# Editing a nanobody against ribosomal protein uS8

The target is the bacterial small ribosomal subunit protein uS8.

Target sequence: MMVTDPISNMLIAIKNGAKAGKETVIIPHSNLKYAIASLLEREGYIKNVNKRGKKVKKFIACDIVYGTDKKTAKLTDLKRISKPSCRVYCPVGEIRNVRNGFGLAVFSTPKGLLTDREARAQKVGGELMFKIW

Starting nanobody, numbered sequentially rather than by an antibody scheme: QVQLQESGGGLVQPGGSLRLSCAASGSVLGIGTAGWYRQDPGKGRELVALIYSNGRTLYAGSVKGRFTISRDNAKNTVYLEMSSLKPEDTAVYYCNARVWLRGGFGPYFWGQGTQVTVSS

Backbone model:
Amino acid sequence: MMVTDPISNMLIAIKNGAKAGKETVIIPHSNLKYAIASLLEREGYIKNVNKRGKKVKKFIACDIVYGTDKKTAKLTDLKRISKPSCRVYCPVGEIRNVRNGFGLAVFSTPKGLLTDREARAQKVGGELMFKIW
Amino acid sequence: QVQLQESGGGLVQPGGSLRLSCAASGSVLGIGTAGWYRQDPGKGRELVALIYSNGRTLYAGSVKGRFTISRDNAKNTVYLEMSSLKPEDTAVYYCNARVWLRGGFGPYFWGQGTQVTVSS
Repeated sequence: MMVTDPISNMLIAIKNGAKAGKETVIIPHSNLKYAIASLLEREGYIKNVNKRGKKVKKFIACDIVYGTDKKTAKLTDLKRISKPSCRVYCPVGEIRNVRNGFGLAVFSTPKGLLTDREARAQKVGGELMFKIW
Repeated sequence: QVQLQESGGGLVQPGGSLRLSCAASGSVLGIGTAGWYRQDPGKGRELVALIYSNGRTLYAGSVKGRFTISRDNAKNTVYLEMSSLKPEDTAVYYCNARVWLRGGFGPYFWGQGTQVTVSS
């Protein structure tokens, strides 16, 4: 059985959880997935990110953040851009706004996982991992 | 329709203090990630401080320990408390904030800027 993109699986699980109105989404742990979850938490798309389970079988628990109606998540959609089969890199001078500024892009850079605005502020480019809005 | 209104700039002596405010108005349900940037004439804007939706903060090295960014979500306002001001802190300070609109996060907006001058 082939696992083609664990990051896509994580993003799909969060997107589907939000559309289904779930309170919490559980994702198999990796350091990269935890860094992504931490970024989404600081930007307000999810909350209460924590590690659970034993050292060999760890998971990430993430709570979905909903608007005032308690039914509509702040997250509208996610799009995986760079994939193991086709990496996408973007120098700092070519970083574009997402959805005319309504979304954000997540980059893997030498300075860590950064949003498009953080990457521009720190003057680094990197691998364009995904977009969220 | 959405506006960010900065205030609190002015002239101050070295070692002095100022408090900048940035209030969001219009059809704004809340403020997400926000920050303060500053600009010398003829140069680009540089990051001074960020405050994320979850309250985490990040500071430029040149201001760490002297400046404090904070937020009041009830007032849709972000603050920059500046202390131990130095002449090199002289600049136009700009607020940059992402706002929450109906249907999700909106774009980042810039304020008009407020002048801070540190001089004897």

All structures here are modelled, and every effect on binding is predicted from those models rather than measured.

1. What happens when Y108R puts a positive charge in the binder's CDR3 loop? The edit is expected to hurt badly. In the starting design, which is the first parent, Tyr108 lies against the target's Arg117. The mutant cannot be placed on the target with confidence, so its contacts are unknown. A likely cause is that an aromatic ring, a good partner for arginine, has given way to a charge that repels it.

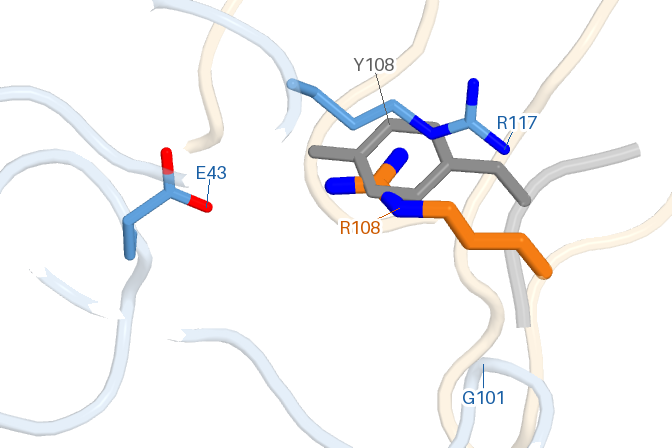
Y108R is shown near the target's Glu43, Gly101 and Arg117, with the old side chain in gray, the new one in orange and target residues in blue. Each close-up shows one of several predicted models, with close polar atoms joined by dashes; the description keeps to bonds found in a majority of the models.

2. How does CDR3 respond to G106S together with Y108F? The pair is expected to help, and this mutant becomes the parent. Phe108 rests against the target's Arg117 as tyrosine did, suggesting that the ring is enough without its hydroxyl. Ser106, like the glycine before it, only grazes the target's Gly101 and Phe102, while the binder's Ser53 loses a hydrogen bond to the target backbone at Glu43. These contacts do not explain the gain. Serine may restrain the loop, but neither edit can take the credit alone.

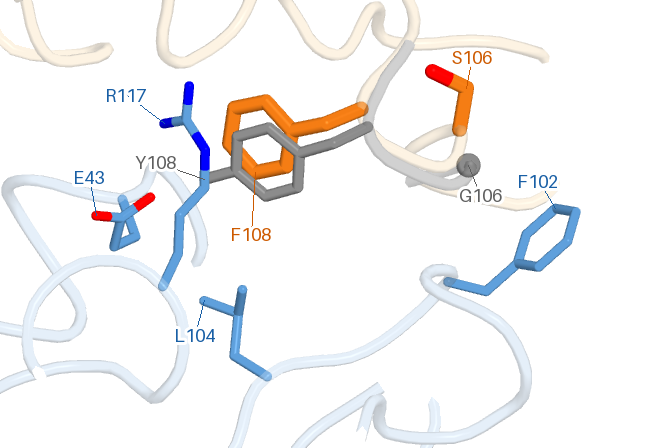
Y108F and G106S are shown with the target's Glu43, Phe102, Leu104 and Arg117.

3. What if F105P and P107S move the proline along CDR3? This is expected to hurt, so the parent stays. Phe105 had covered the target's Gly44 and Tyr45, whereas Pro105 just brushes its Thr76. Pro107 had fitted against the target's Gly101 and Phe102, and Ser107 keeps only the latter. The nanobody also shifts, and its Arg98 switches a hydrogen bond from the target backbone at Phe102 to that at Gly103. Lost nonpolar packing and a reshaped loop could both contribute.

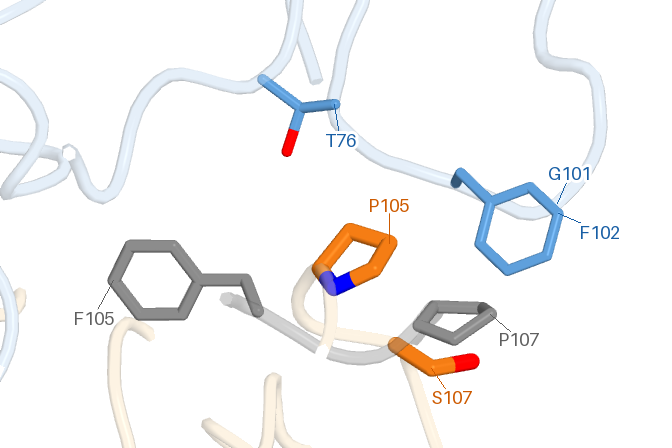
F105P and P107S are shown with the target's Thr76, Gly101 and Phe102, with the old binder laid onto the new pose.

4. What comes of changing two aromatic residues with Y52D and W100Y? Together they are expected to hurt severely, leaving no reliable model of the complex. In the parent, Tyr52 of CDR2 nestles against the target's Arg42, Glu43 and Glu118 and hydrogen bonds to Glu118. Trp100 of CDR3 leans on the target's Val65 and Lys74. Putting a short acidic side chain beside two glutamates looks costly, though the smaller ring at binder position 100 may share the blame.

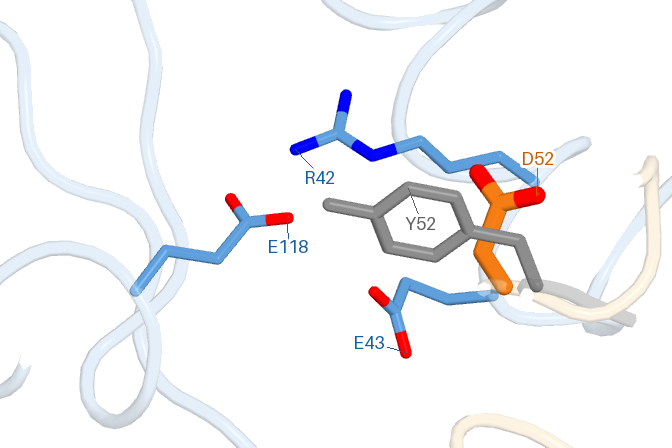
Y52D is shown with the target's Arg42, Glu43 and Glu118.

5. What does adding a hydroxyl through F105Y do? It is expected to hurt. The parent's Phe105 sits against the target's Gly44 and Tyr45. Tyr105 keeps the Tyr45 contact, reaches the target's Leu104, and hydrogen bonds to its Glu43 and, backbone to backbone, its Gly103. The binder's Arg98 again trades its bond to the target backbone at Phe102 for one at Gly103. The contacts offer no clear reason for the setback, a reminder that extra hydrogen bonds need not improve a design.

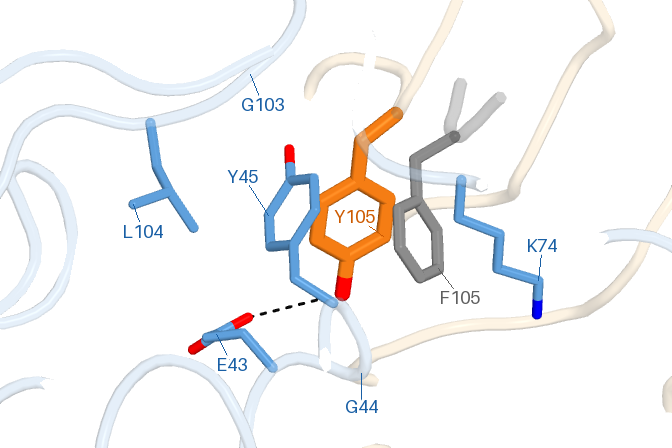
F105Y is shown with the target's Glu43, Gly44, Tyr45, Lys74, Gly103 and Leu104.

6. How does Y52D fare alongside T33V in CDR1? The combination is expected to hurt greatly, and no dependable binding arrangement emerges. Valine is about the size of threonine but lacks the hydroxyl that lets the binder's Thr33 hydrogen bond to the target's Glu43. Asp52 again removes the ring that met the target's Arg42, Glu43 and Glu118. Two large losses sharing Y52D cast suspicion on that edit, although neither isolates it.

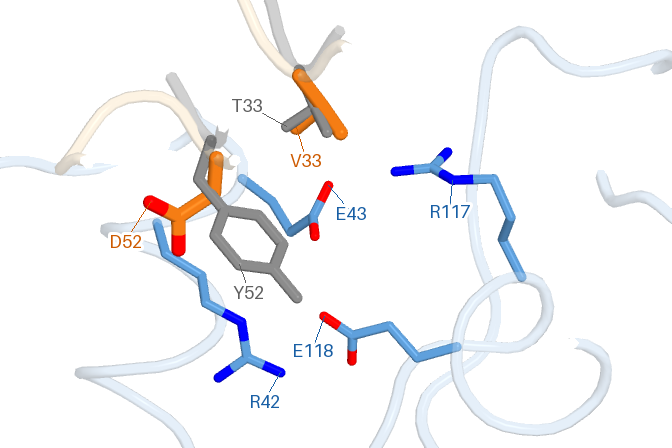
Y52D and T33V are shown with the target's Arg42, Glu43, Arg117 and Glu118.

7. What about R102G and G103V, in the middle of CDR3? These edits are expected to help, and both pass into the new parent. Neither binder position holds a lasting contact with the target before or after. Elsewhere, the binder's Arg98 gains packing against the target's Leu104, while its Phe105 loses touch with the target's Gly44. The benefit is presumably indirect, perhaps because moving a glycine changes where the loop can bend.

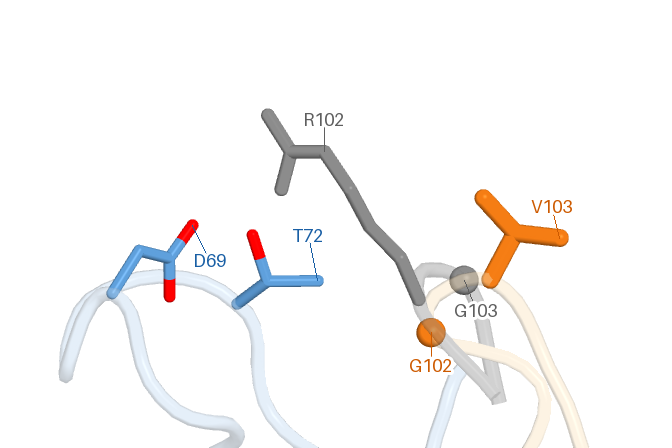
R102G and G103V are shown with the target's Asp69 and Thr72.

8. What follows when N54D adds a negative charge to CDR2? The edit is expected to help and is carried forward. Asp54 lies against the target's Glu41 and Arg42, as Asn54 did, though it now brings a like charge close to Glu41. Meanwhile, the binder's Arg56 gains hydrogen bonds to the side chain and backbone of the target's Ser38. Aspartate may ease the repulsion between the binder's Arg56 and the target's Arg42, which would plausibly outweigh the cost of the nearby glutamate.

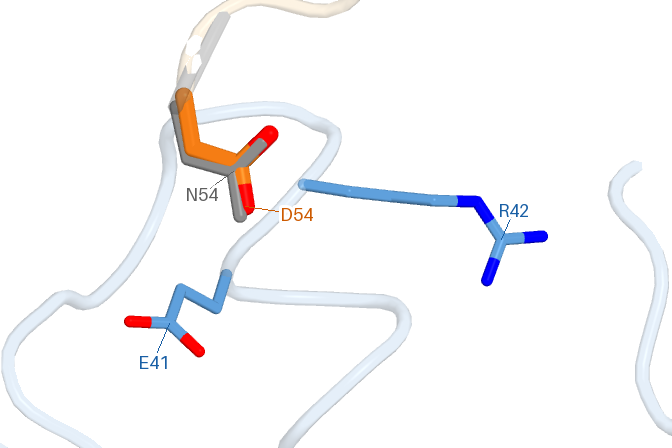
N54D is shown with the target's Glu41 and Arg42.

9. How does P107L, a swap between nonpolar residues, play out? It is expected to hurt a great deal. The parent's Pro107 fits against the target's Gly101 and Phe102, but the leucine mutant has no trustworthy placement. Proline is compact and restricts the backbone, so a longer, more flexible residue may spoil the local fit, the shape of CDR3 or both.

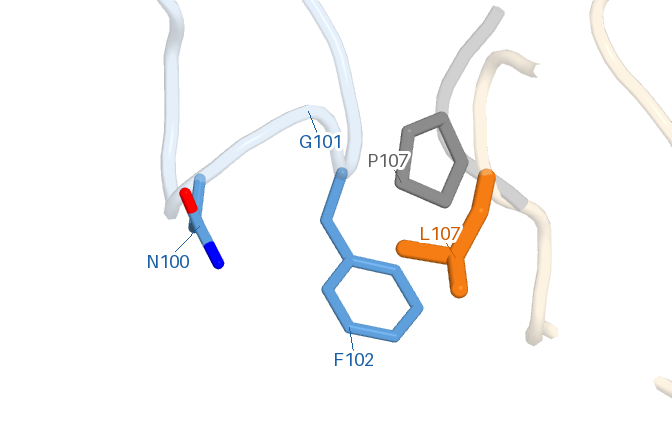
P107L is shown with the target's Asn100, Gly101 and Phe102.

10. What if Y52F removes a hydroxyl while G102R restores the CDR3 arginine? The two are expected to hurt. Phe52 still touches the target's Arg42, but loses tyrosine's packing against Glu43 and Glu118 and its hydrogen bond to Glu118. Binder position 102 only skims the target's Thr72, whether glycine or arginine. The missing hydroxyl is the more visible explanation, but G102R also undoes half of an earlier favorable pair.

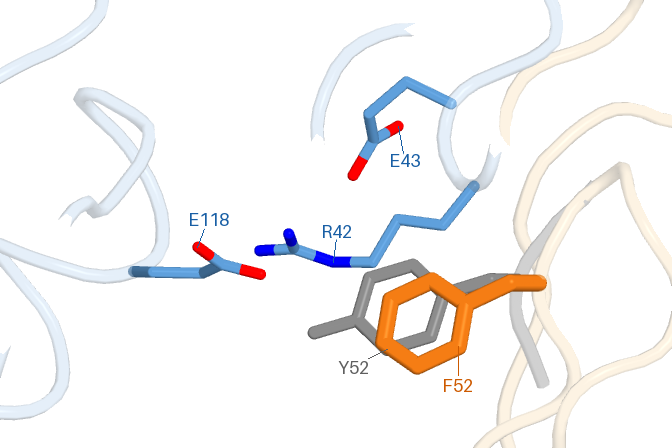
Y52F is shown with the target's Arg42, Glu43 and Glu118.

11. What is the effect of enlarging two small polar residues with T33N and S53R? They are expected to hurt sharply, and the mutant's position on the target becomes uncertain. In the parent, Thr33 hydrogen bonds to the target's Glu43, while Ser53 touches that glutamate and pairs its backbone with that of the target's Arg42. Such a close approach probably leaves little room for longer side chains, and Arg53 would add positive charge near that target arginine.

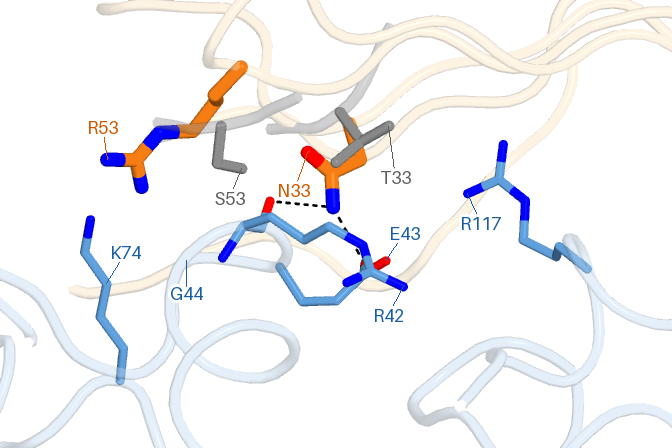
T33N and S53R are shown with the target's Arg42, Glu43, Gly44, Lys74 and Arg117.

12. What happens when R98Y places a ring early in CDR3? This single edit is expected to hurt heavily, with no convincing bound model to inspect. The parent's Arg98 hydrogen bonds to the target's Tyr45 and the backbone of its Phe102, and lies along its Leu104. Tyrosine probably cannot reproduce the flexible reach and multiple hydrogen bond donors that let arginine join these sites.

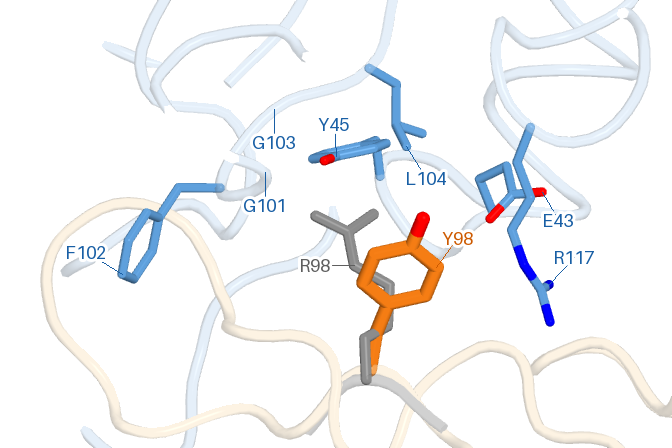
R98Y is shown with target residues including Tyr45, Phe102 and Leu104, with the mutant laid onto the parent's pose.

13. How does F105Y behave in the current parent? Once more it is expected to hurt. Both Phe105 and Tyr105 rest against the target's Tyr45 and Lys74, so the contacts do not account for the difference. One inference that fits both parents is that partly burying the hydroxyl costs more in lost contact with water than the site repays.

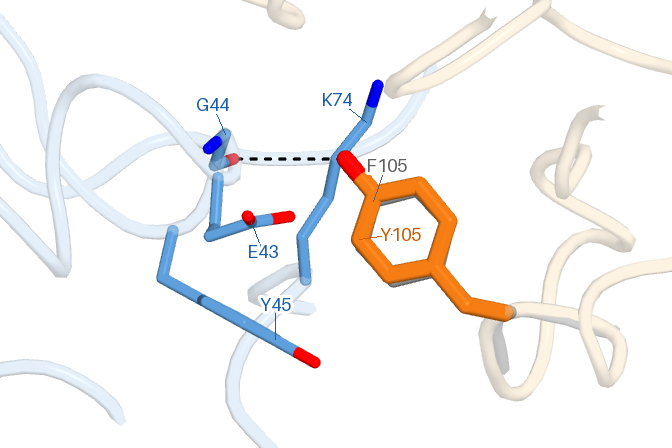
F105Y is shown with the target's Glu43, Gly44, Tyr45 and Lys74.

14. What does trading a ring for an acid through F108E achieve? The trade is expected to hurt. Glu108 forms a salt bridge with the target's Arg117, replacing the packing of Phe108. The binder's Thr33 and Leu50 also gain contacts with that arginine, but its framework Tyr37 loses a hydrogen bond to it. Further away, the binder's Asp54 loses packing against the target's Glu41, and its Arg56 loses the bond to the target backbone at Ser38. The charge pair apparently fails to make up for the lost ring and these rearrangements.

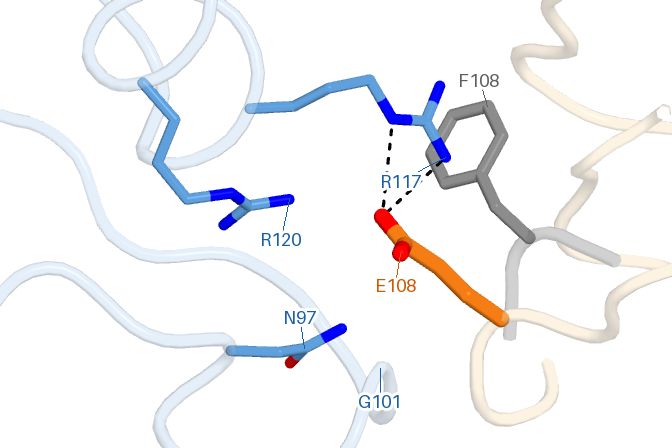
F108E is shown with the target's Asn97, Gly101, Arg117 and Arg120.

15. What if F105Y comes with S106G, which restores the original glycine? This pair is expected to hurt substantially, more than F105Y alone in the same parent. Binder position 105 still meets the target's Tyr45 and Lys74, and position 106 still makes only glancing contact with the target's Gly101 and Phe102. The extra loss suggests that Ser106 matters, at least beside Tyr105, perhaps by steadying the loop in a way the contacts do not reveal.

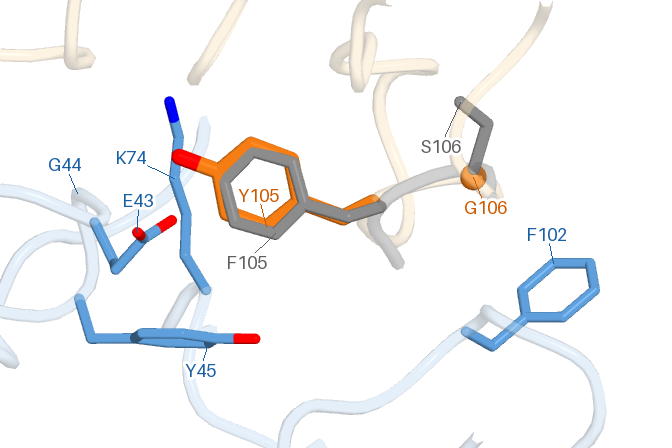
F105Y and S106G are shown with the target's Glu43, Gly44, Tyr45, Lys74 and Phe102.

The best design is mutant 8, which carries N54D, R102G, G103V, G106S and Y108F. Together these edits are expected to help greatly relative to the start, although the modelled interface is only moderately certain.

Final sequence: QVQLQESGGGLVQPGGSLRLSCAASGSVLGIGTAGWYRQDPGKGRELVALIYSDGRTLYAGSVKGRFTISRDNAKNTVYLEMSSLKPEDTAVYYCNARVWLGVGFSPFFWGQGTQVTVSS

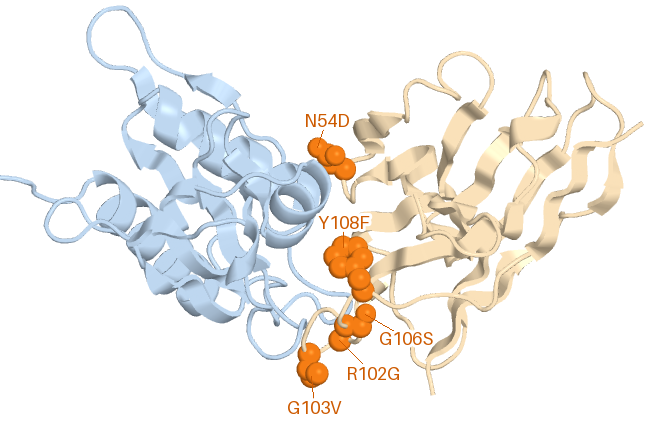
The whole final complex is shown with the target in pale blue, the binder in pale orange and the side chains that differ from the start as orange spheres.

Along the target's helical stretch from Ser38 to Glu43, and at nearby Glu118, the predictions favor closely fitted polar contacts. On the binder, that means small hydroxyl-bearing residues at 33 and 53, tyrosine at 52, and aspartate at 54 beside Arg56, which forms a salt bridge with the target's Glu41. The evidence for positions 33, 52 and 53 comes only from paired edits.

In CDR3, the predictions favor Arg98 to link the target's Tyr45 and Phe102, Phe105 against the target's Tyr45, and compact Pro107 against its Gly101 and Phe102. The target's Arg117 appears best served by a ring at binder position 108, backed by hydrogen bonds from the binder's Tyr37 and Asn96. The binder's Trp100 adds packing against the target's Lys74, while its Gly102 and Val103 as a pair, and probably Ser106, seem to contribute through loop shape.

The changes to avoid in the binder, on these predictions, are a charge of either sign at 108, tyrosine at 98 or 105, and loss of the proline at 107, and probably also an acid at 52 or extra bulk at 33 and 53.